Target, an ABM domain-containing protein from Mycoplasmatota: MIFAKATLYQVKEEKLKGFVDYMFILTKKTRMLSNNLSFEYGFNGKDIILFERWTSLQEYENHIKTQEYSKELSTLKKMSRGVVVLYSMDTLS

Starting design, an 85-residue minibinder: NNGKEISPKDLFELFDFLSEMQKAVESGATIEEIEEPVRKEFEEAKKKGATEDDIRSVIHMLAAMYDDAEEVVAAAMRLLEEAFN

Here is the predicted structure of the unmutated complex.
Amino acid sequence: MIFAKATLYQVKEEKLKGFVDYMFILTKKTRMLSNNLSFEYGFNGKDIILFERWTSLQEYENHIKTQEYSKELSTLKKMSRGVVVLYSMDTLS
Amino acid sequence: NNGKEISPKDLFELFDFLSEMQKAVESGATIEEIEEPVRKEFEEAKKKGATEDDIRSVIHMLAAMYDDAEEVVAAAMRLLEEAFN
Repeated sequence: MIFAKATLYQVKEEKLKGFVDYMFILTKKTRMLSNNLSFEYGFNGKDIILFERWTSLQEYENHIKTQEYSKELSTLKKMSRGVVVLYSMDTLS
Repeated sequence: NNGKEISPKDLFELFDFLSEMQKAVESGATIEEIEEPVRKEFEEAKKKGATEDDIRSVIHMLAAMYDDAEEVVAAAMRLLEEAFN
């Protein structure tokens, strides 16, 4: 089953430009992974929503266990007031 | 450039490099001491296909990550101008 996740990043106002620049690079990098089916972000007001689709939950779990991912997540969090998972699910179709 | 694009991994490596320069200044290095390492790193990034805008984006990421990076950011912006002019 394809795994789908969306995350709201409540970005600190003064860090938005750097956050978006970082996310753009992260998007290009992540889309190169064979197990990533989509990775895209957009504005929700002043905040950023990231949408992800992976070939399976297990492949997503393998991705998030890496030190590289931990560093990337830490960077996004430091530029954010908060991070909210909007959905995280196996898709039935 | 000639249509070559710097990889996302290389841009993140450039960001890591600038982060280390910021940490060095926090630990007592002078701006003058970091200028040549930064200049060399920007030339290497250019050889890998970085545009001026690519490197400017990395400097903006540094400014977002570190609240007290104004001196390193200013130096990096001057050296970016040098590298592309």

The site is mostly helical. On the target, Tyr22, Ile25, Leu26, Met32 and Met79 offer hydrophobic surface among several lysines and the acidic Asp21 and Glu72. The binder meets it with helices 1 and 3 and nearby loops. All structures and binding outcomes here are computed, not measured.

## Variant 1

Binder His60 packs against target Lys17 and hydrogen-bonds to Asp21, while binder Met61 lies against target Gly18, Asp21, Tyr22 and Ile25. Would H60E with M61F be expected to mature affinity?

Result: No, predicted affinity erodes sharply. No reliable binding pose emerges. Glutamate may repel target Asp21, or a rigid ring may not fit where flexible methionine does.

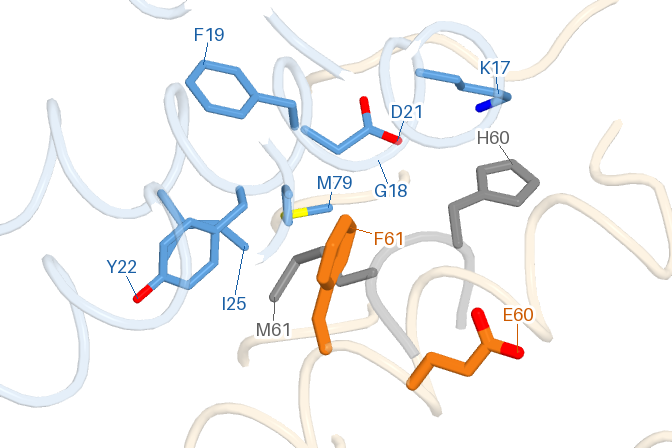
H60E and M61F near target Lys17, Asp21, Tyr22 and Ile25, with old side chains gray, new ones orange and target residues blue. Only one of the repeated predictions is pictured each time, with dashes for its possible hydrogen bonds; the description keeps to bonds found in a majority of the models.

## Variant 2

Binder Thr30, in a loop, has no lasting target contact, and binder Met65 rests on target Thr75 and Lys78. Will T30S and M65A let the binder engage the target more strongly?

Result: Yes, more strongly in the prediction, and both mutations are kept. Ala65 only grazes target Thr75, Lys78 and Met79, while binder Phe15 now reaches Thr75. Removing bulk may let the helices settle closer, though the two mutations are not tested separately.

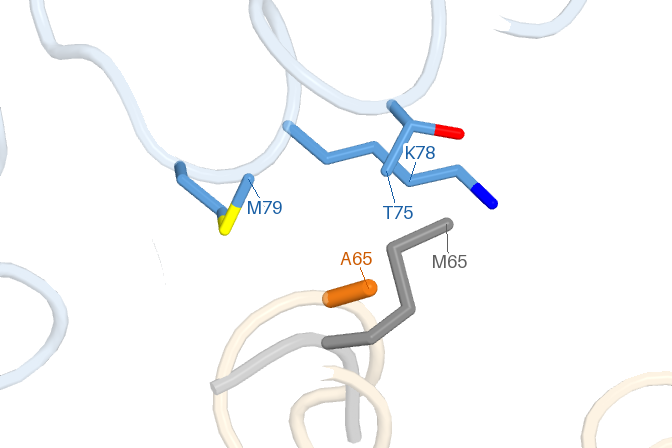
M65A beside target Thr75, Lys78 and Met79.

## Variant 3

Binder His60 now touches only target Lys17, and binder Ala83 sits in helix 4 without steady target contact. Does H60Y with A83L tend to improve or spoil binding?

Result: It is predicted to improve it, and both mutations carry forward. Tyr60 packs on target Lys17, binder Ser57 gains a hydrogen bond to target Asp21, and Leu83 stays off the interface. A broader ring may support the lysine's hydrocarbon stem better, but Leu83 could contribute through the fold.

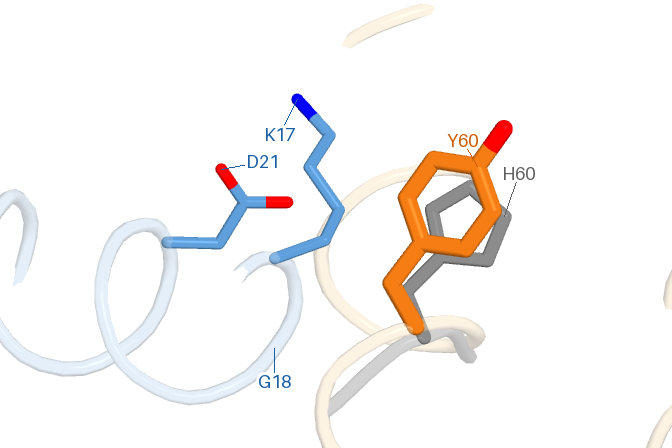
H60Y beside target Lys17, Gly18 and Asp21.

## Variant 4

Binder Met61 packs against target Asp21, Tyr22 and Ile25, and the binder's loop residue Tyr66 brushes target Lys15 and Lys78. Do M61I and Y66R make a better, worse or equivalent binder?

Result: A much worse binder by prediction, with no dependable placement on the target. Branched isoleucine may lack methionine's reach and flexibility, and arginine brings positive charge toward the target's lysines. Either could be responsible.

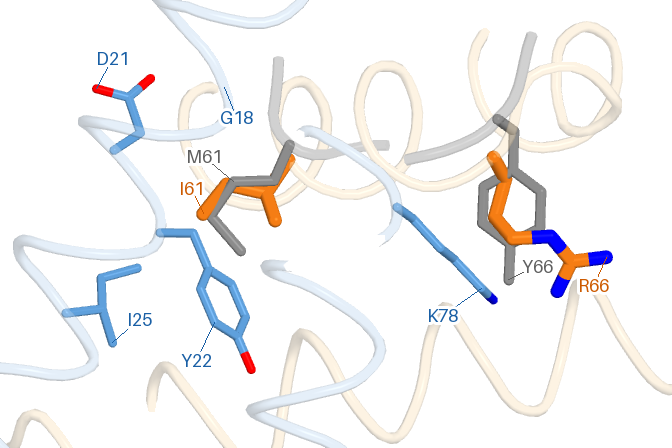
M61I and Y66R with target Asp21, Tyr22, Ile25 and Lys78.

## Variant 5

Binder Ala64 makes a backbone hydrogen bond to target Lys15 and nestles against Lys15, Gly18 and Met79. Binder Ala65 lightly touches target Lys78 and Met79. In which direction do A64W and A65Q shift affinity?

Result: Steeply downward, in the prediction. The model finds no convincing complex. Tryptophan probably cannot fit where the backbones approach so closely, although Gln65 may add to the problem.

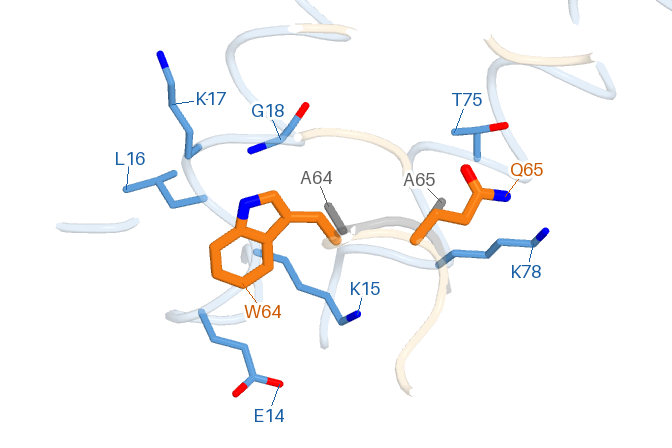
A64W and A65Q laid onto the earlier design's pose, near target Lys15, Gly18, Thr75 and Lys78.

## Variant 6

Binder Leu11 packs on target Ile25, and binder Ala63 just reaches target Lys15. What is the expected outcome of L11M with A63D, relative to the best design so far?

Result: Binding is predicted to be comparable, and neither mutation is kept. Met11 still covers target Ile25, apparently one hydrophobic chain standing in for another. Asp63 only skims target Lys15 and forms no salt bridge.

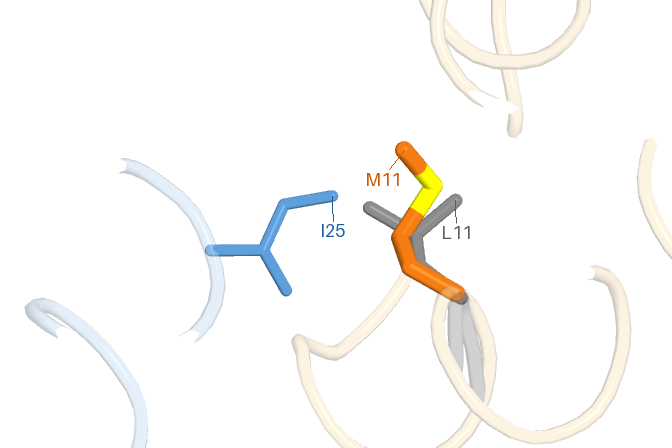
L11M beside target Ile25.

## Variant 7

Binder Tyr60 lies against target Lys17. Would Y60D count as an affinity-maturing change?

Result: No, it erodes predicted affinity. Asp60 forms a salt bridge with target Lys17 but sits close to the like-charged Asp21, and binder Ser57 loses its hydrogen bond to that aspartate. Repulsion and lost ring packing seem to outweigh the new ion pair.

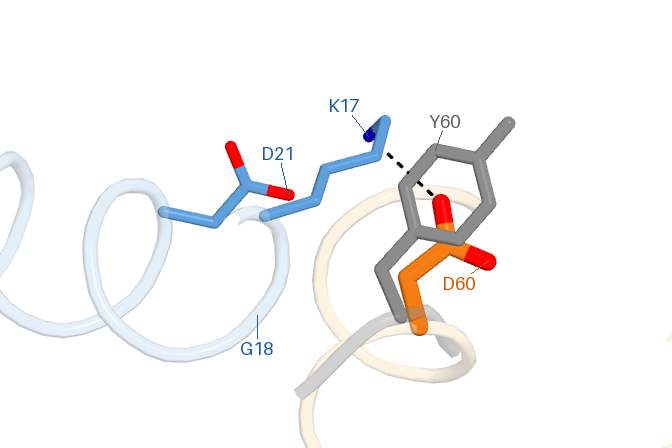
Y60D near target Lys17 and Asp21.

## Variant 8

Binder Phe15 packs on target Tyr22 and Thr75, while binder Ala65 grazes target Lys78 and Met79. Will F15L and A65K let the binder engage more strongly?

Result: No, about as strongly in the model, so neither is adopted. Leu15 holds target Tyr22 but loses Thr75, and Lys65 only brushes target Lys15, Thr75, Lys78 and Met79. Binder Met61 gains contact with target Gly18, while binder Phe12 loses target Glu72. Leucine probably preserves the essential hydrophobic contact, and position 65 can evidently accommodate a long, flexible chain.

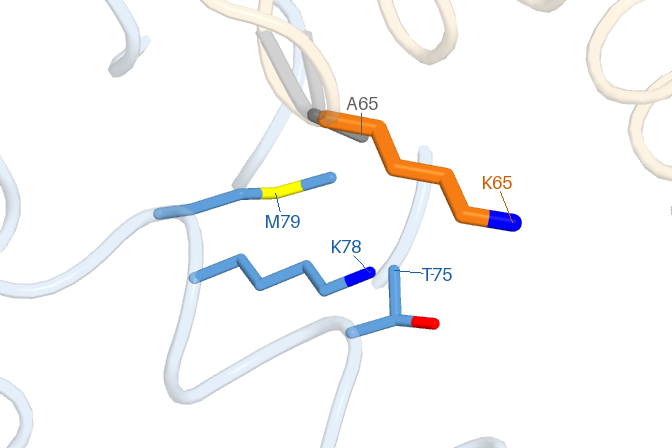
A65K beside target Thr75, Lys78 and Met79.

## Variant 9

Binder Glu5, in a loop, forms a salt bridge with target Lys28. Binder Ala64 sits against target Lys15, Gly18 and Met79. Does E5Q with A64E tend to improve or spoil binding?

Result: It is predicted to spoil it badly, leaving no trustworthy pose. Gln5 gives up the charge needed for the salt bridge, and Glu64 probably crowds a tight spot, despite the target lysine nearby. Their shares of the loss are unknown.

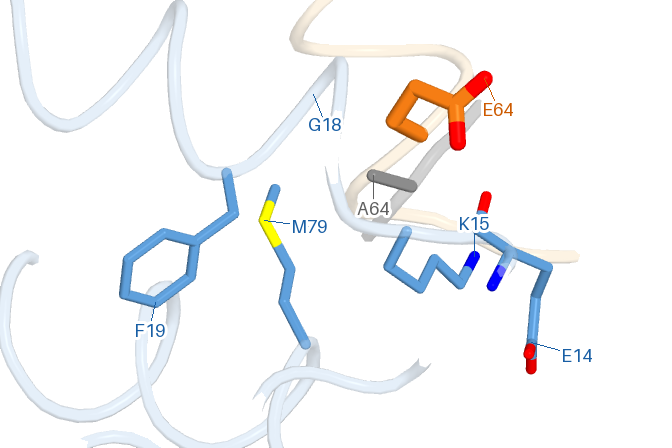
A64E near target Lys15, Gly18 and Met79.

## Variant 10

Binder Ala64 faces target Gly18 and Met79, with its backbone hydrogen-bonded to Lys15. Is A64Y alone a better, worse or equivalent binder?

Result: A far worse binder, as predicted by a model that can no longer place it with confidence. This time the loss belongs to position 64 alone. The likely reason is that a ring there holds helix 3 away from the target backbone.

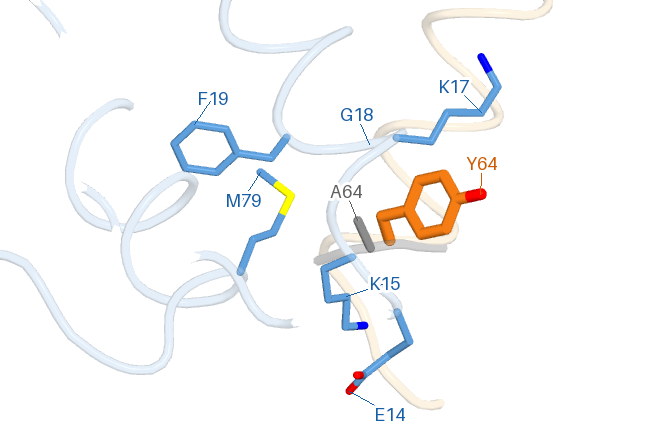
A64Y near target Lys15, Gly18, Phe19 and Met79.

## Variant 11

Binder Phe12 is surrounded by target Tyr22, Ile25, Leu26, Lys29 and Glu72, and binder Ala64 abuts target Lys15, Gly18 and Met79. Which way do F12Y and A64K move affinity?

Result: Predicted affinity falls a long way, and no credible pose remains. Crowding by Lys64 could be explanation enough. Tyr12 may also bury a hydroxyl in a largely hydrophobic pocket, but this pair cannot establish that.

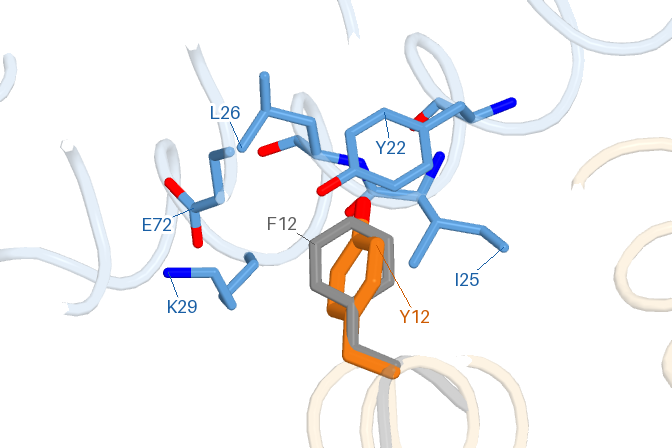
F12Y laid onto the earlier design's pose, among target Tyr22, Ile25, Leu26, Lys29 and Glu72.

## Variant 12

Binder Met61 covers target Asp21, Tyr22 and Ile25, one helical turn from binder Ala64 and its contacts with target Lys15, Gly18 and Met79. How should M61N with A64Q compare with the best design so far?

Result: Binding is expected to be severely impaired, with no well-defined complex. Short, polar asparagine probably replaces methionine's hydrophobic packing poorly, while glutamine again adds bulk at position 64.

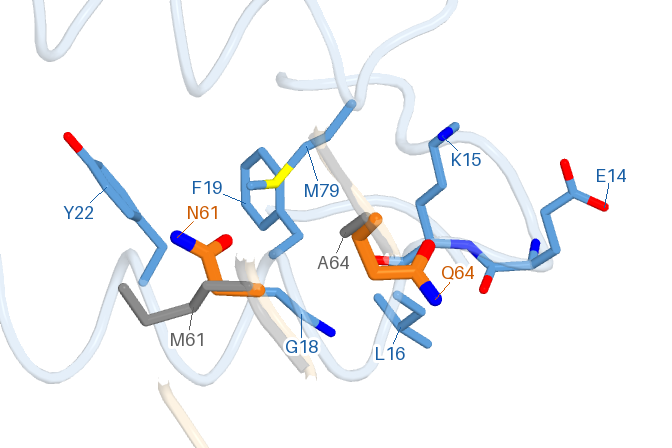
M61N and A64Q laid onto the earlier design's pose, near target Lys15, Gly18, Tyr22 and Met79.

## Variant 13

Binder Ala64 packs on target Lys15, Gly18 and Met79 and hydrogen-bonds to Lys15 through its backbone. Would A64G be an affinity-maturing mutation?

Result: Yes, it matures predicted affinity and joins the best design so far. Gly64 gives up the packing but retains the hydrogen bond to target Lys15. Glycine usually costs helix stability, yet here even a methyl group seems slightly too large, consistent with the losses in every variant with a bigger residue here.

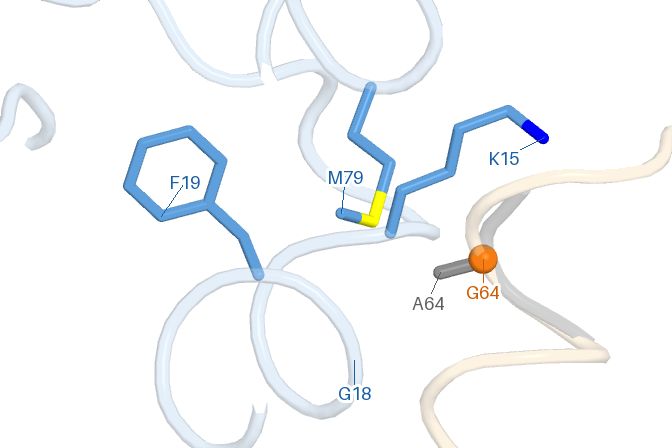
A64G beside target Lys15, Gly18 and Met79.

## Variant 14

Binder Asp16 forms a salt bridge with target Lys71, and binder Ser57 both packs against and hydrogen-bonds to target Asp21. Will D16E and S57Y strengthen engagement?

Result: No, predicted engagement is much weaker, and the binder finds no reliable position. Glu16 keeps its charge, so suspicion falls more on tyrosine's bulk in serine's small space, though neither is tested alone.

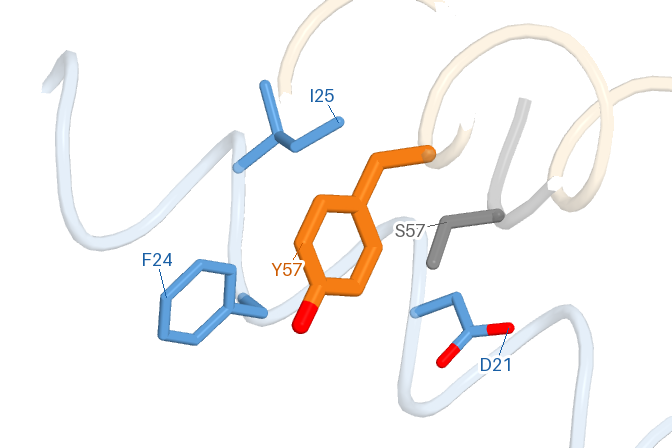
S57Y near target Asp21, Phe24 and Ile25.

## Variant 15

Binder Ser57 hydrogen-bonds to target Asp21, and binder Ala65 lightly touches target Thr75, Lys78 and Met79. Does S57V with A65S tend to help or harm binding?

Result: It is predicted to harm it greatly, and the docking becomes uncertain. Valine cannot make serine's hydrogen bond and puts a branched, nonpolar group beside a carboxylate. That seems the likelier cause, since position 65 has accepted quite different side chains, but Ser65 cannot be excluded.

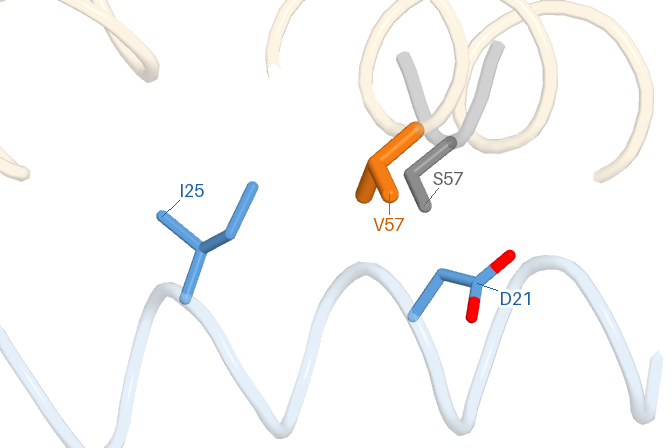
S57V near target Asp21 and Ile25.

## Variant 16

Binder Glu5 pairs with target Lys28, and binder Phe15 rests on target Tyr22 and Thr75. Do E5D and F15H give a better, worse or equivalent binder?

Result: A much worse one, according to the prediction. Asp5 makes no steady contact, and His15 keeps target Tyr22 but not Thr75. Binder Phe12 loses target Glu72, and binder Ser57 loses its hydrogen bond to target Asp21. Aspartate may be too short to reach the lysine, and histidine too polar for a place that leucine could fill.

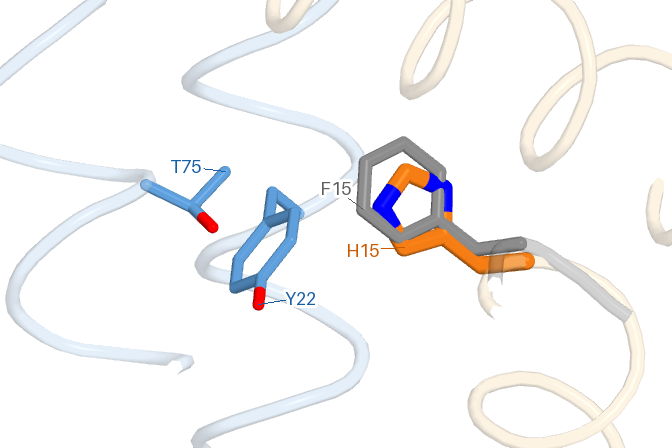
F15H beside target Tyr22 and Thr75.

## Variant 17

Binder Pro8, in helix 1, packs against target Lys28, Lys29 and Met32. In which direction does P8W shift affinity?

Result: In neither, as predicted affinity is about unchanged, and Pro8 stays. Trp8 touches the same target residues, while binder Phe12 loses target Glu72. This edge of the site appears to have room for a large ring without rewarding it.

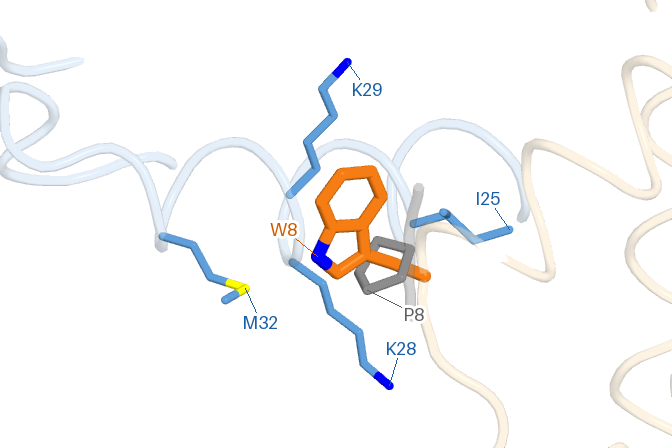
P8W beside target Lys28, Lys29 and Met32.

## What the target wants

The best design overall is variant 13, which carries T30S, H60Y, G64 in place of alanine, M65A and A83L, and is predicted to bind far better than the start: NNGKEISPKDLFELFDFLSEMQKAVESGASIEEIEEPVRKEFEEAKKKGATEDDIRSVIYMLAGAYDDAEEVVAAAMRLLEELFN

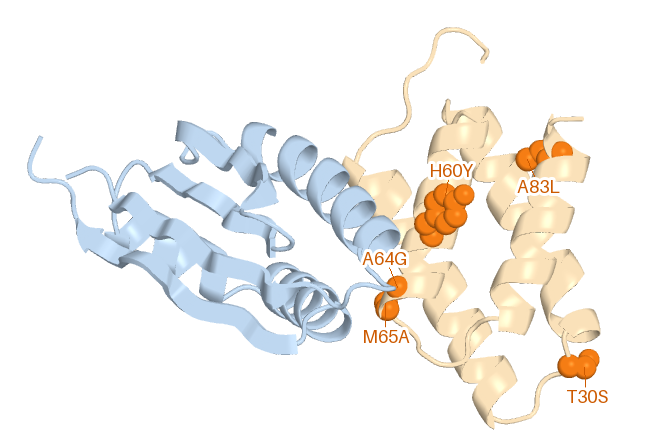
The final complex, with the target pale blue, the binder pale orange and side chains that differ from the start as orange spheres.

The predictions favor hydrophobic binder residues over the target's Tyr22, Ile25 and Leu26, supplied here by Leu11, Phe12, Phe15 and Met61. Methionine at 11 and leucine at 15 appear tolerated, as does tryptophan at the peripheral position 8. Every variant that replaces Phe12 or Met61 fares much worse, though always alongside another mutation.

On binder helix 3, the clearest preference is for glycine at 64, where the backbone hydrogen-bonds to target Lys15 and anything larger than alanine is best avoided. The predictions also favor a small hydrogen-bonding serine at 57 facing target Asp21, and tyrosine rather than an acid at 60 against target Lys17. Alanine serves at 65, with little need for direct contact.

Around this core, the favored design keeps salt bridges from binder Glu5, Asp16 and Asp67 to target Lys28, Lys71 and Lys15, respectively, although their individual value is untested. A nearby lysine is not reason enough to add an acid, especially where it would crowd the target backbone or approach target Asp21.